# Mutating a minibinder against methylmalonyl-CoA epimerase

The target was methylmalonyl-CoA epimerase: MITGLDHVAIAVKNLEETVRLYETVLGLKAERIEPFPPQKVKVAIFRLGETKIELISPMSPESTVARFLEKRGEGLHHIAIQVDNLEETLEILKAKGVKLVDEKPRLGVEGVKVAFIHPKSMSGVLVELCQKH

The starting minibinder was: MSMMYRYYRTLFEEFGVRPSRASRQFLRVYRQYRRIYRRQQRLPPGSPRYEELQEQLDELEEQLVAFGEQIDEEFYEQQGTPDGLKRYYNNN

Predicted starting complex, target first:
């Protein structure tokens, strides 16, 4: 069952410059800025109530975020939706014929189980399902 | 708690991935990275000392990326599943 919107992720080329831009324009303060080498990304988090904006930038050309930037430029990368039971949700989506990027849970940068729905099944939007903690 | 620590705790505890030589080397380098990163955050961005620490962090990041690639390969082999996002972006 869907329990909320967890975050909106935005791909950017220069994380530090974009953090300063968002802080200046929106009057927000980044809650966390931290490299995450296993996924080859740097992440900055702006908390907005119970949801977040996550700015993500690549640490290497091999990052999937680098591939996104090369093909699409800076912009919305994905939205993340919280679910109360990820494994159960994936089985329900499979039974409905939904195309998945991840058929089994994987580990997300925030240390929770996640799985991505293929954009063909979501009108071109990459959707992350994340296990509610 | 850092995202890195939570990531590895979850990897070991919930996915059952056993620690490897690559994961132990990653964690050693990561601890060194974290110490330097914390010192750097106390300095004005762009100061000479800040930039000296940035050079050290860049070197450690290269090592962390290399070990991270090995850990990713071990994870997907152990889970018996492909890296779905990598496949998606390779095909699109």
């Amino acid at each position: 069952m869907i329990t909320g919107l967890d975050h909106v992720a935005i791909a950017v080329k220069n994380l530090e410059e974009t953090v300063r831009l968002y802080e200046t324009v929106l009057g927000l303060k980044a809650e966390r800025i931290e490299p995450f080498p296993p996924q080859k990304v740097k992440v900055a988090i702006f908390r907005l109530g119970e949801t977040k904006i996550e700015l993500i930038s690549p640490m290497s050309p091999e990052s999937t975020v680098a591939r996104f930037l090369e093909k699409r430029g800076e912009g919305l990368h994905h939205i993340a939706i919280q679910v109360d039971n990820l494994e159960e949700t994936l089985e329900i989506l499979k039974a409905k014929g939904v195309k998945l990027v991840d058929e089994k849970p994987r580990l997300g940068v925030e240390g929770v189980k996640v799985a991505f729905i293929h954009p063909k099944s979501m009108s071109g939007v990459l959707v992350e399902l994340c296990q509610k903690h | 708690m850092s995202m890195m620590y939570r990531y590895y705790r979850t990897l070991f505890e919930e996915f059952g991935v056993r620690p490897s030589r690559a994961s132990r080397q990653f964690l050693r380098v990561y601890r060194q990275y974290r110490r330097i990163y914390r010192r750097q955050q106390r300095l004005p961005p762009g100061s000479p000392r800040y930039e000296e620490l940035q050079e050290q962090l860049d070197e450690l990041e290269e090592q962390l990326v290399a070990f991270g690639e090995q850990i990713d390969e071990e994870f997907y082999e152990q889970q018996g599943t492909p890296d779905g996002l990598k496949r998606y972006y390779n095909n699109n």

All structures and binding effects below are computed estimates that only experiments could confirm.

## Round 1: E14D

The E14D variant's predicted affinity probably stayed level with that of the starting design, which remained the template. In the binder's first helix, E14 had only grazed target K113. The shorter aspartate packed against that lysine while keeping the negative charge, which may be why the swap mattered so little.

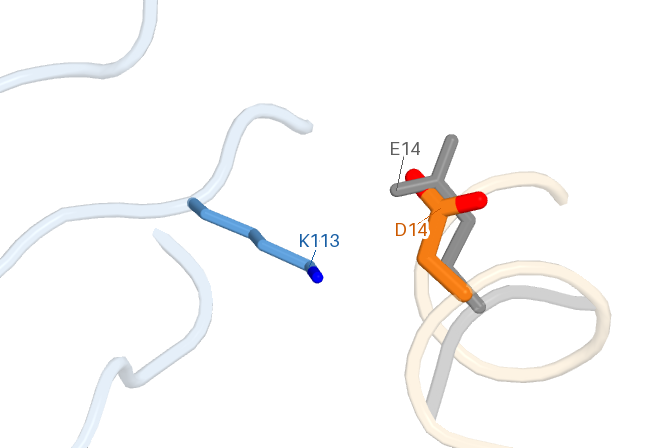
E14D beside target K113, with the old side chain in gray, the new one in orange and the target in blue. In every panel, a dashed line is a polar contact in that particular model; some don't hold up in repeat predictions, and the text doesn't count them.

## Round 2: M4L and T10E

This round examined M4L with T10E, and predicted binding was diminished. On helix 1 of the template, M4 lay against target F36 and P38, while T10 touched target L107 and hydrogen-bonded to the backbone of G111. The variant could not be placed reliably, so its contacts were unknown. Either a branched leucine or a charge beside a nonpolar patch might have fitted poorly.

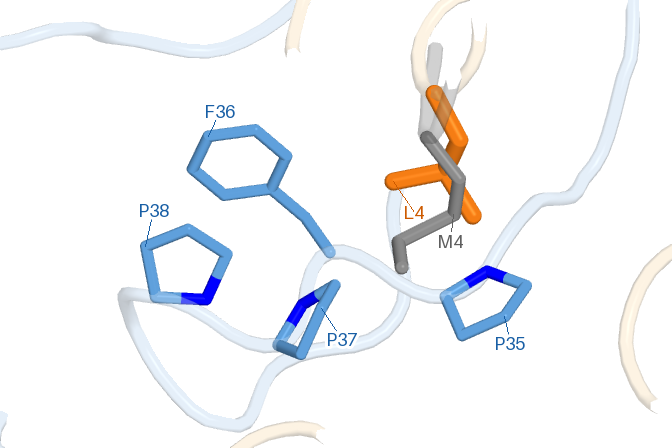
M4L with target P35, F36, P37 and P38.

## Round 3: L11Y

Following L11Y, the modelled complex showed essentially unchanged binding, and the template kept its leucine. Both side chains packed against target L107 from helix 1, suggesting that an aromatic ring could supply much the same nonpolar surface.

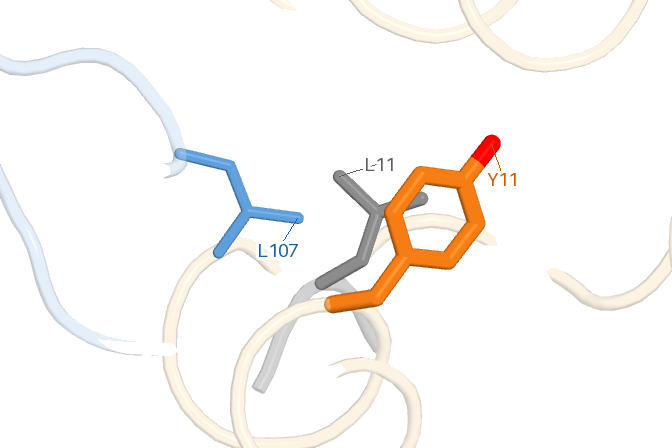
L11Y next to target L107.

## Round 4: Y88R

Against the template, Y88R likely lost on predicted binding. Y88, in the binder's fourth helix, had rested against target V101, H118 and P119. No dependable pose emerged for the variant, but a flexible, charged arginine was plausibly a poor substitute for a flat ring on that largely nonpolar surface.

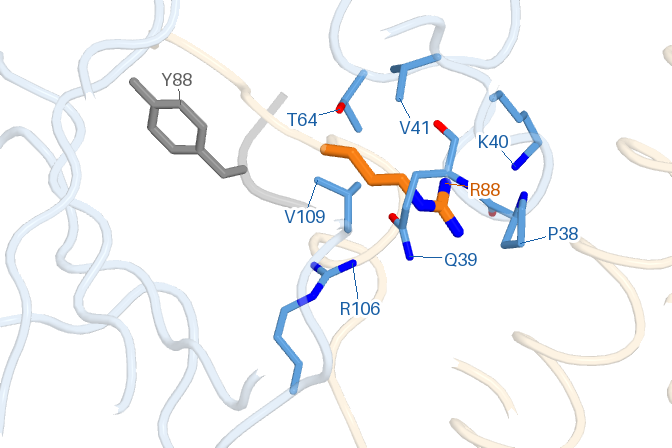
Y88R overlaid on the template's pose, with target residues including Q39, K40, T64 and R106.

## Round 5: L85I and K86L

Combining L85I with K86L seemed to hurt predicted binding. In helix 4, L85 had packed against target V101 and F116, whereas K86 only brushed target T64. The variant's placement was uncertain. Isoleucine branches closer to the backbone and may have spoiled the fit, though the loss of the lysine could also have been responsible.

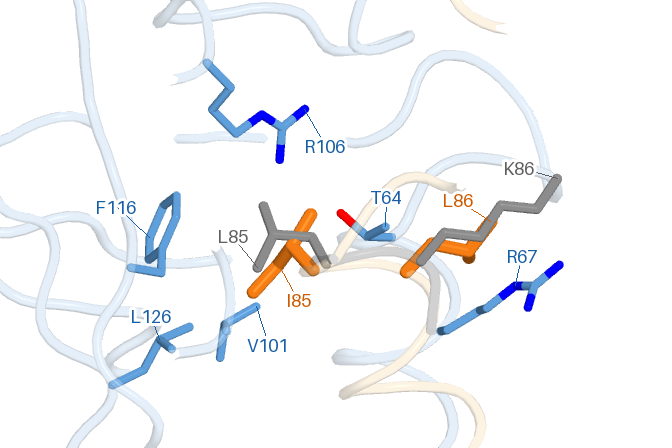
L85I and K86L among target T64, R67, V101, R106, F116 and L126.

## Round 6: T10Q

The computed affinity of the T10Q variant probably matched the template's, and the mutation was not kept. Glutamine still packed against target L107 but gave up threonine's packing and backbone hydrogen bond at target G111. The tie suggested that this hydrogen bond was dispensable.

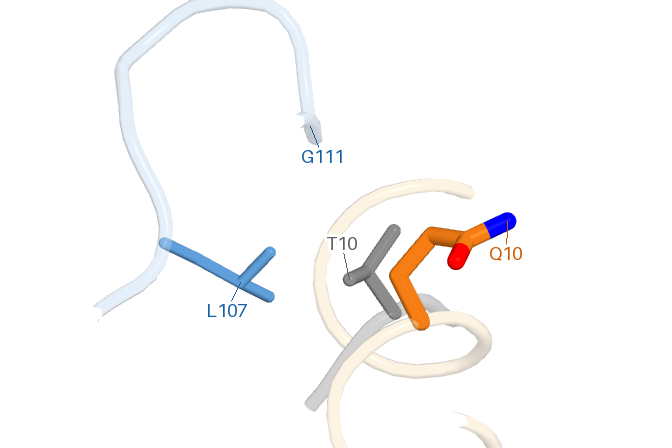
T10Q with target L107 and G111.

## Round 7: A66P

Next came A66P, which greatly enhanced predicted binding and gave a new template. Neither alanine nor proline at this helix 3 position made a lasting contact with the target, although binder D72 now packed against target P38. Proline restricts the backbone and often bends a helix, so it may have changed how helix 3 met the target. The contacts alone did not explain so large a gain.

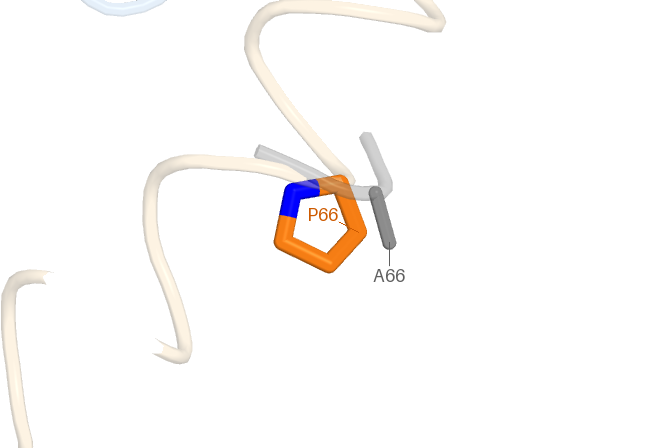
A66P, with no target residue near enough to draw.

## Round 8: T10V and L11Y

With T10V and L11Y together, the modelled complex showed improved binding, and both entered the template. V10 kept threonine's packing against target L107 and G111 without the hydrogen bond, and Y11 took over leucine's contact with L107. Elsewhere, binder I71, F75 and L85 gained contacts with target P38, L107 and R106, respectively, while binder Y30 left target P35.

Valine resembles threonine with a methyl in place of the hydroxyl, which plausibly suited this nonpolar patch. L11Y alone had tied, but that was before A66P, so the gain could not be assigned to valine alone.

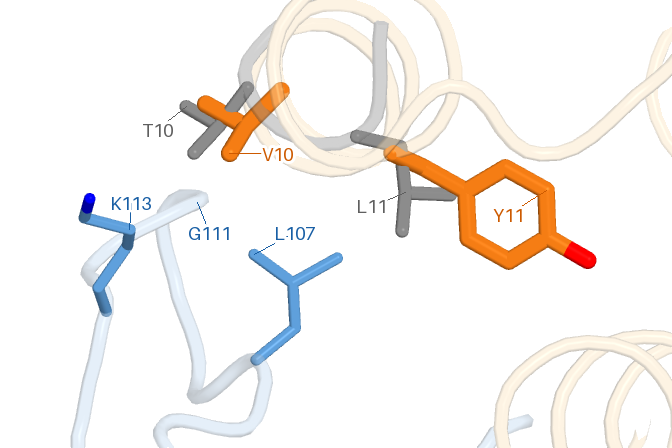
T10V and L11Y near target L107, G111 and K113.

## Round 9: M4D and L64M

The M4D and L64M pair likely lost to the template on computed binding. M4 had covered target F36, P37 and P38, whereas aspartate found no stable contact. In helix 3, M64 retained leucine's contact with target P37 and also reached P35. Putting a short, charged side chain by a row of hydrophobic rings looked the likelier cause, though neither mutation was tried alone.

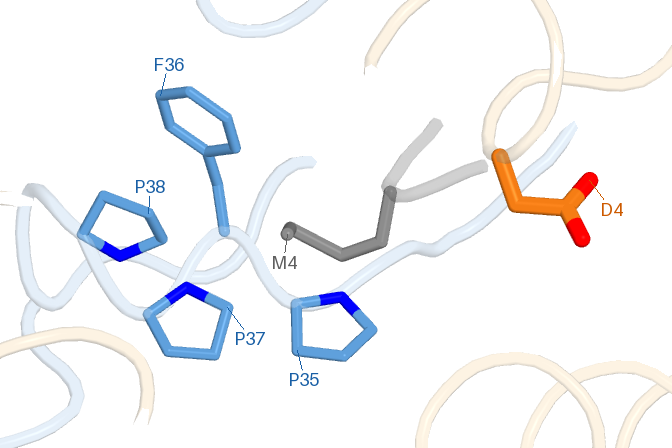
M4D beside target P35, F36, P37 and P38.

## Round 10: G84Y

The G84Y change appeared to weaken predicted binding. This helix 4 glycine had scarcely reached target V101 and D102, while tyrosine packed against both and against E103. However, binder Y76 lost its hydrogen bond to target R106, and binder M4 and F15 lost contact with target P37 and P105, respectively. The added bulk may have nudged the binder away from more useful interactions.

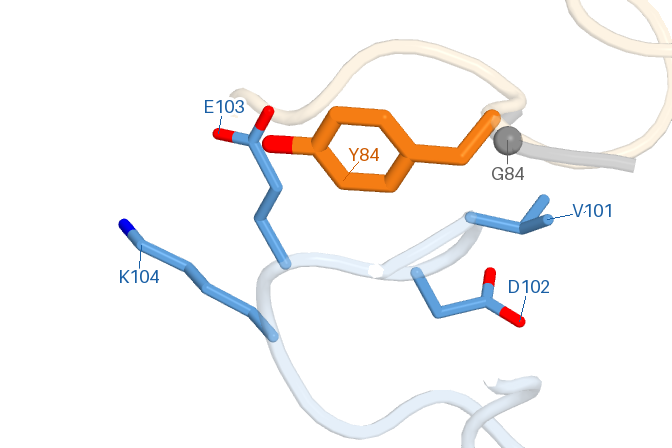
G84Y with target V101, D102, E103 and K104.

## Round 11: Y30F and F75H

With Y30F and F75H, predicted affinity probably sank below the template's. Y30 in helix 2 had skimmed target E34, and F75 in helix 3 had packed against target R106 and L107. Neither replacement held a contact. The binder also shifted, with its M4 leaving target F36 and P38. A smaller, more polar ring at position 75 may have loosened the packing, but the missing hydroxyl at position 30 could have contributed.

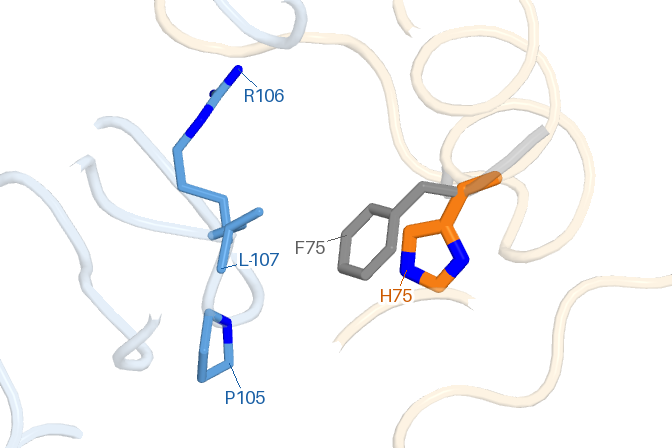
F75H near target P105, R106 and L107.

## Round 12: E14W

When E14W was examined, computed binding was sharply diminished. Tryptophan packed against target K113, which glutamate had hardly touched, but binder M3, M4 and I71 lost contacts with target V43, P37 and P38, respectively. Aspartate had met the same lysine without penalty, so the trouble probably lay in the bulky ring, the lost negative charge, or both.

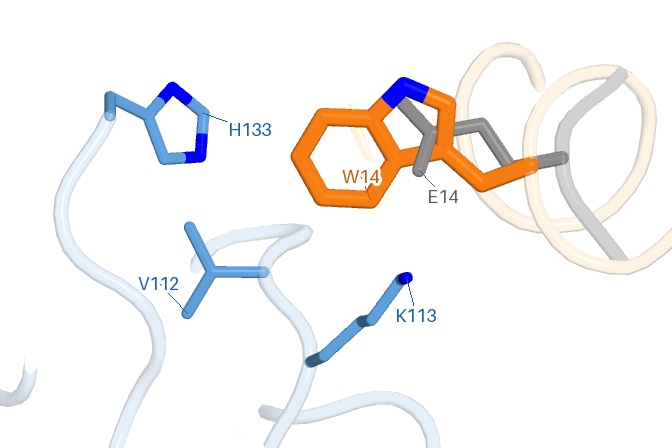
E14W with target V112, K113 and H133.

## Round 13: Y88W and N92E

Following Y88W and N92E, the modelled complex showed severely impaired binding. W88 stayed against target H118 and P119, hydrogen-bonded to H118 and reached L126, but it gave up tyrosine's contact with V101. At the binder's C-terminus, N92 had formed a backbone hydrogen bond to target K71, whereas E92 made no consistent contact. Either mutation could have caused the drop, and the new hydrogen bond evidently did not compensate.

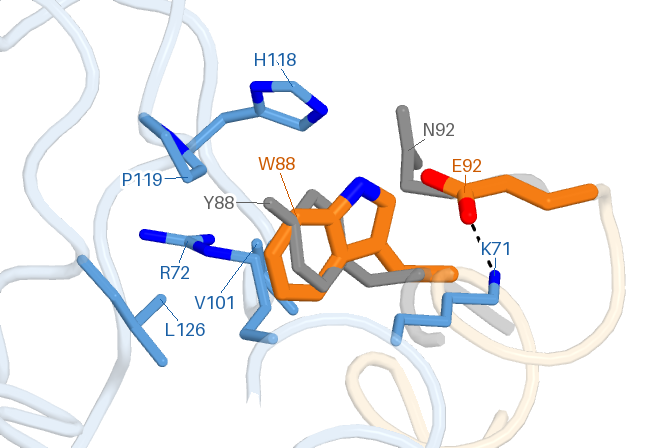
Y88W and N92E among target K71, R72, V101, H118, P119 and L126.

## Round 14: F15P and D83N

Against the template, F15P with D83N likely lost by a wide margin on predicted binding. F15 in helix 1 had nestled among target P105, R106, L107 and K113, and D83, in the loop before helix 4, had formed a salt bridge with target R106. The variant yielded no trustworthy pose. Proline removed the aromatic ring and may have distorted the helix, while asparagine removed the charge, so both could have weakened the hold around R106.

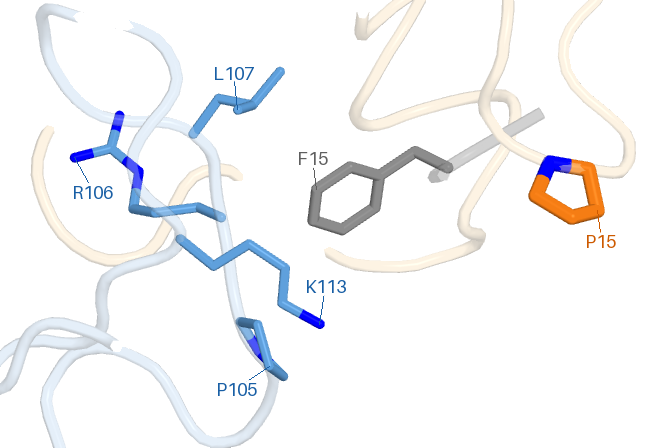
F15P superimposed on the template's pose, with target P105, R106, L107 and K113.

## Round 15: F15L and F26L

Pairing F15L with F26L seemed to hurt computed binding. Of the target residues that F15 had touched, L15 reached only L107. In helix 2, F26 had leaned on target P37, a contact that L26 did not sustain. Leucine preserved the hydrophobic character but may have lacked the ring's reach at one or both sites.

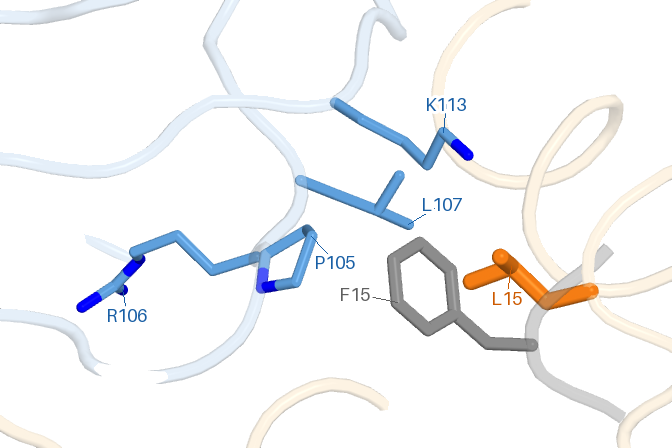
F15L beside target P105, R106, L107 and K113.

## Round 16: D72H

The D72H variant's predicted affinity probably rose far above the template's, and the mutation was kept. Both aspartate and histidine packed against target P38 from helix 3, but a mostly neutral ring plausibly suited proline's nonpolar face better than a carboxylate did. Helix 1 contacts changed too: binder M4, R6 and Y7 gained target P35, G111 and P37, respectively, while binder M3 left target R32, V43 and I45. Some of the benefit may therefore have been indirect.

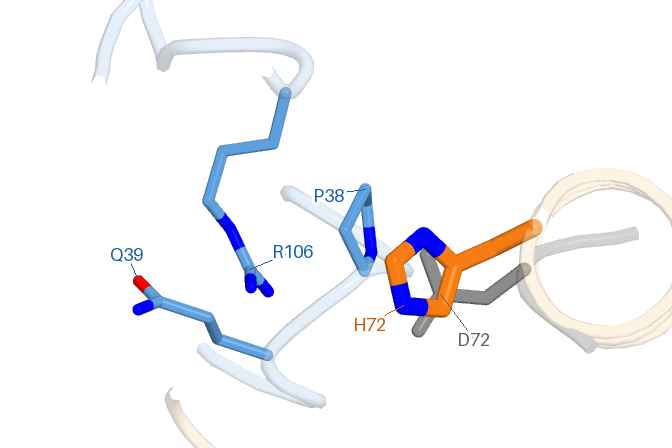
D72H with target P38, Q39 and R106.

## The final design and what the target wants

The best design carried T10V, L11Y, A66P and D72H, and was predicted to bind far better than the start, with a confidently modelled interface.

Its sequence was: MSMMYRYYRVYFEEFGVRPSRASRQFLRVYRQYRRIYRRQQRLPPGSPRYEELQEQLDELEEQLVPFGEQIHEEFYEQQGTPDGLKRYYNNN

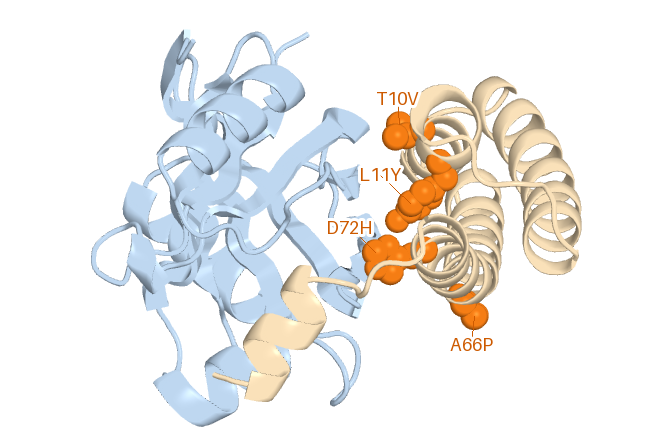
The final complex, with the target in pale blue, the binder in pale orange and side chains that differ from the start as orange spheres.

The predictions favored nonpolar and aromatic side chains over the target's exposed hydrophobic patches. Binder M4, Y7 and H72 covered the proline-rich target stretch from P35 to P38. Binder Y7, V10, Y11 and F15 surrounded target L107, with some latitude for uncharged residues at positions 10 and 11. In helix 4, L85 and Y88 covered the patch around target V101, and every variant that replaced either fared worse. Proline was favored at binder position 66 despite having no direct partner.

Charge pairing complemented this packing. Binder D83 formed a salt bridge with target R106, binder D58 and E61 with target R32, and binder E69 with target K40, although none of these bridges was tested in isolation. Either acidic residue served at binder position 14, near target K113.

The predictions argued against bulky rings at binder positions 14 and 84 and against arginine at 88. Less directly, paired mutations cautioned against acidic residues at 4 and 10, removing the phenylalanines at 15, 26 and 75, and neutralizing D83. Extra local contacts were a poor guide when established ones were lost in exchange.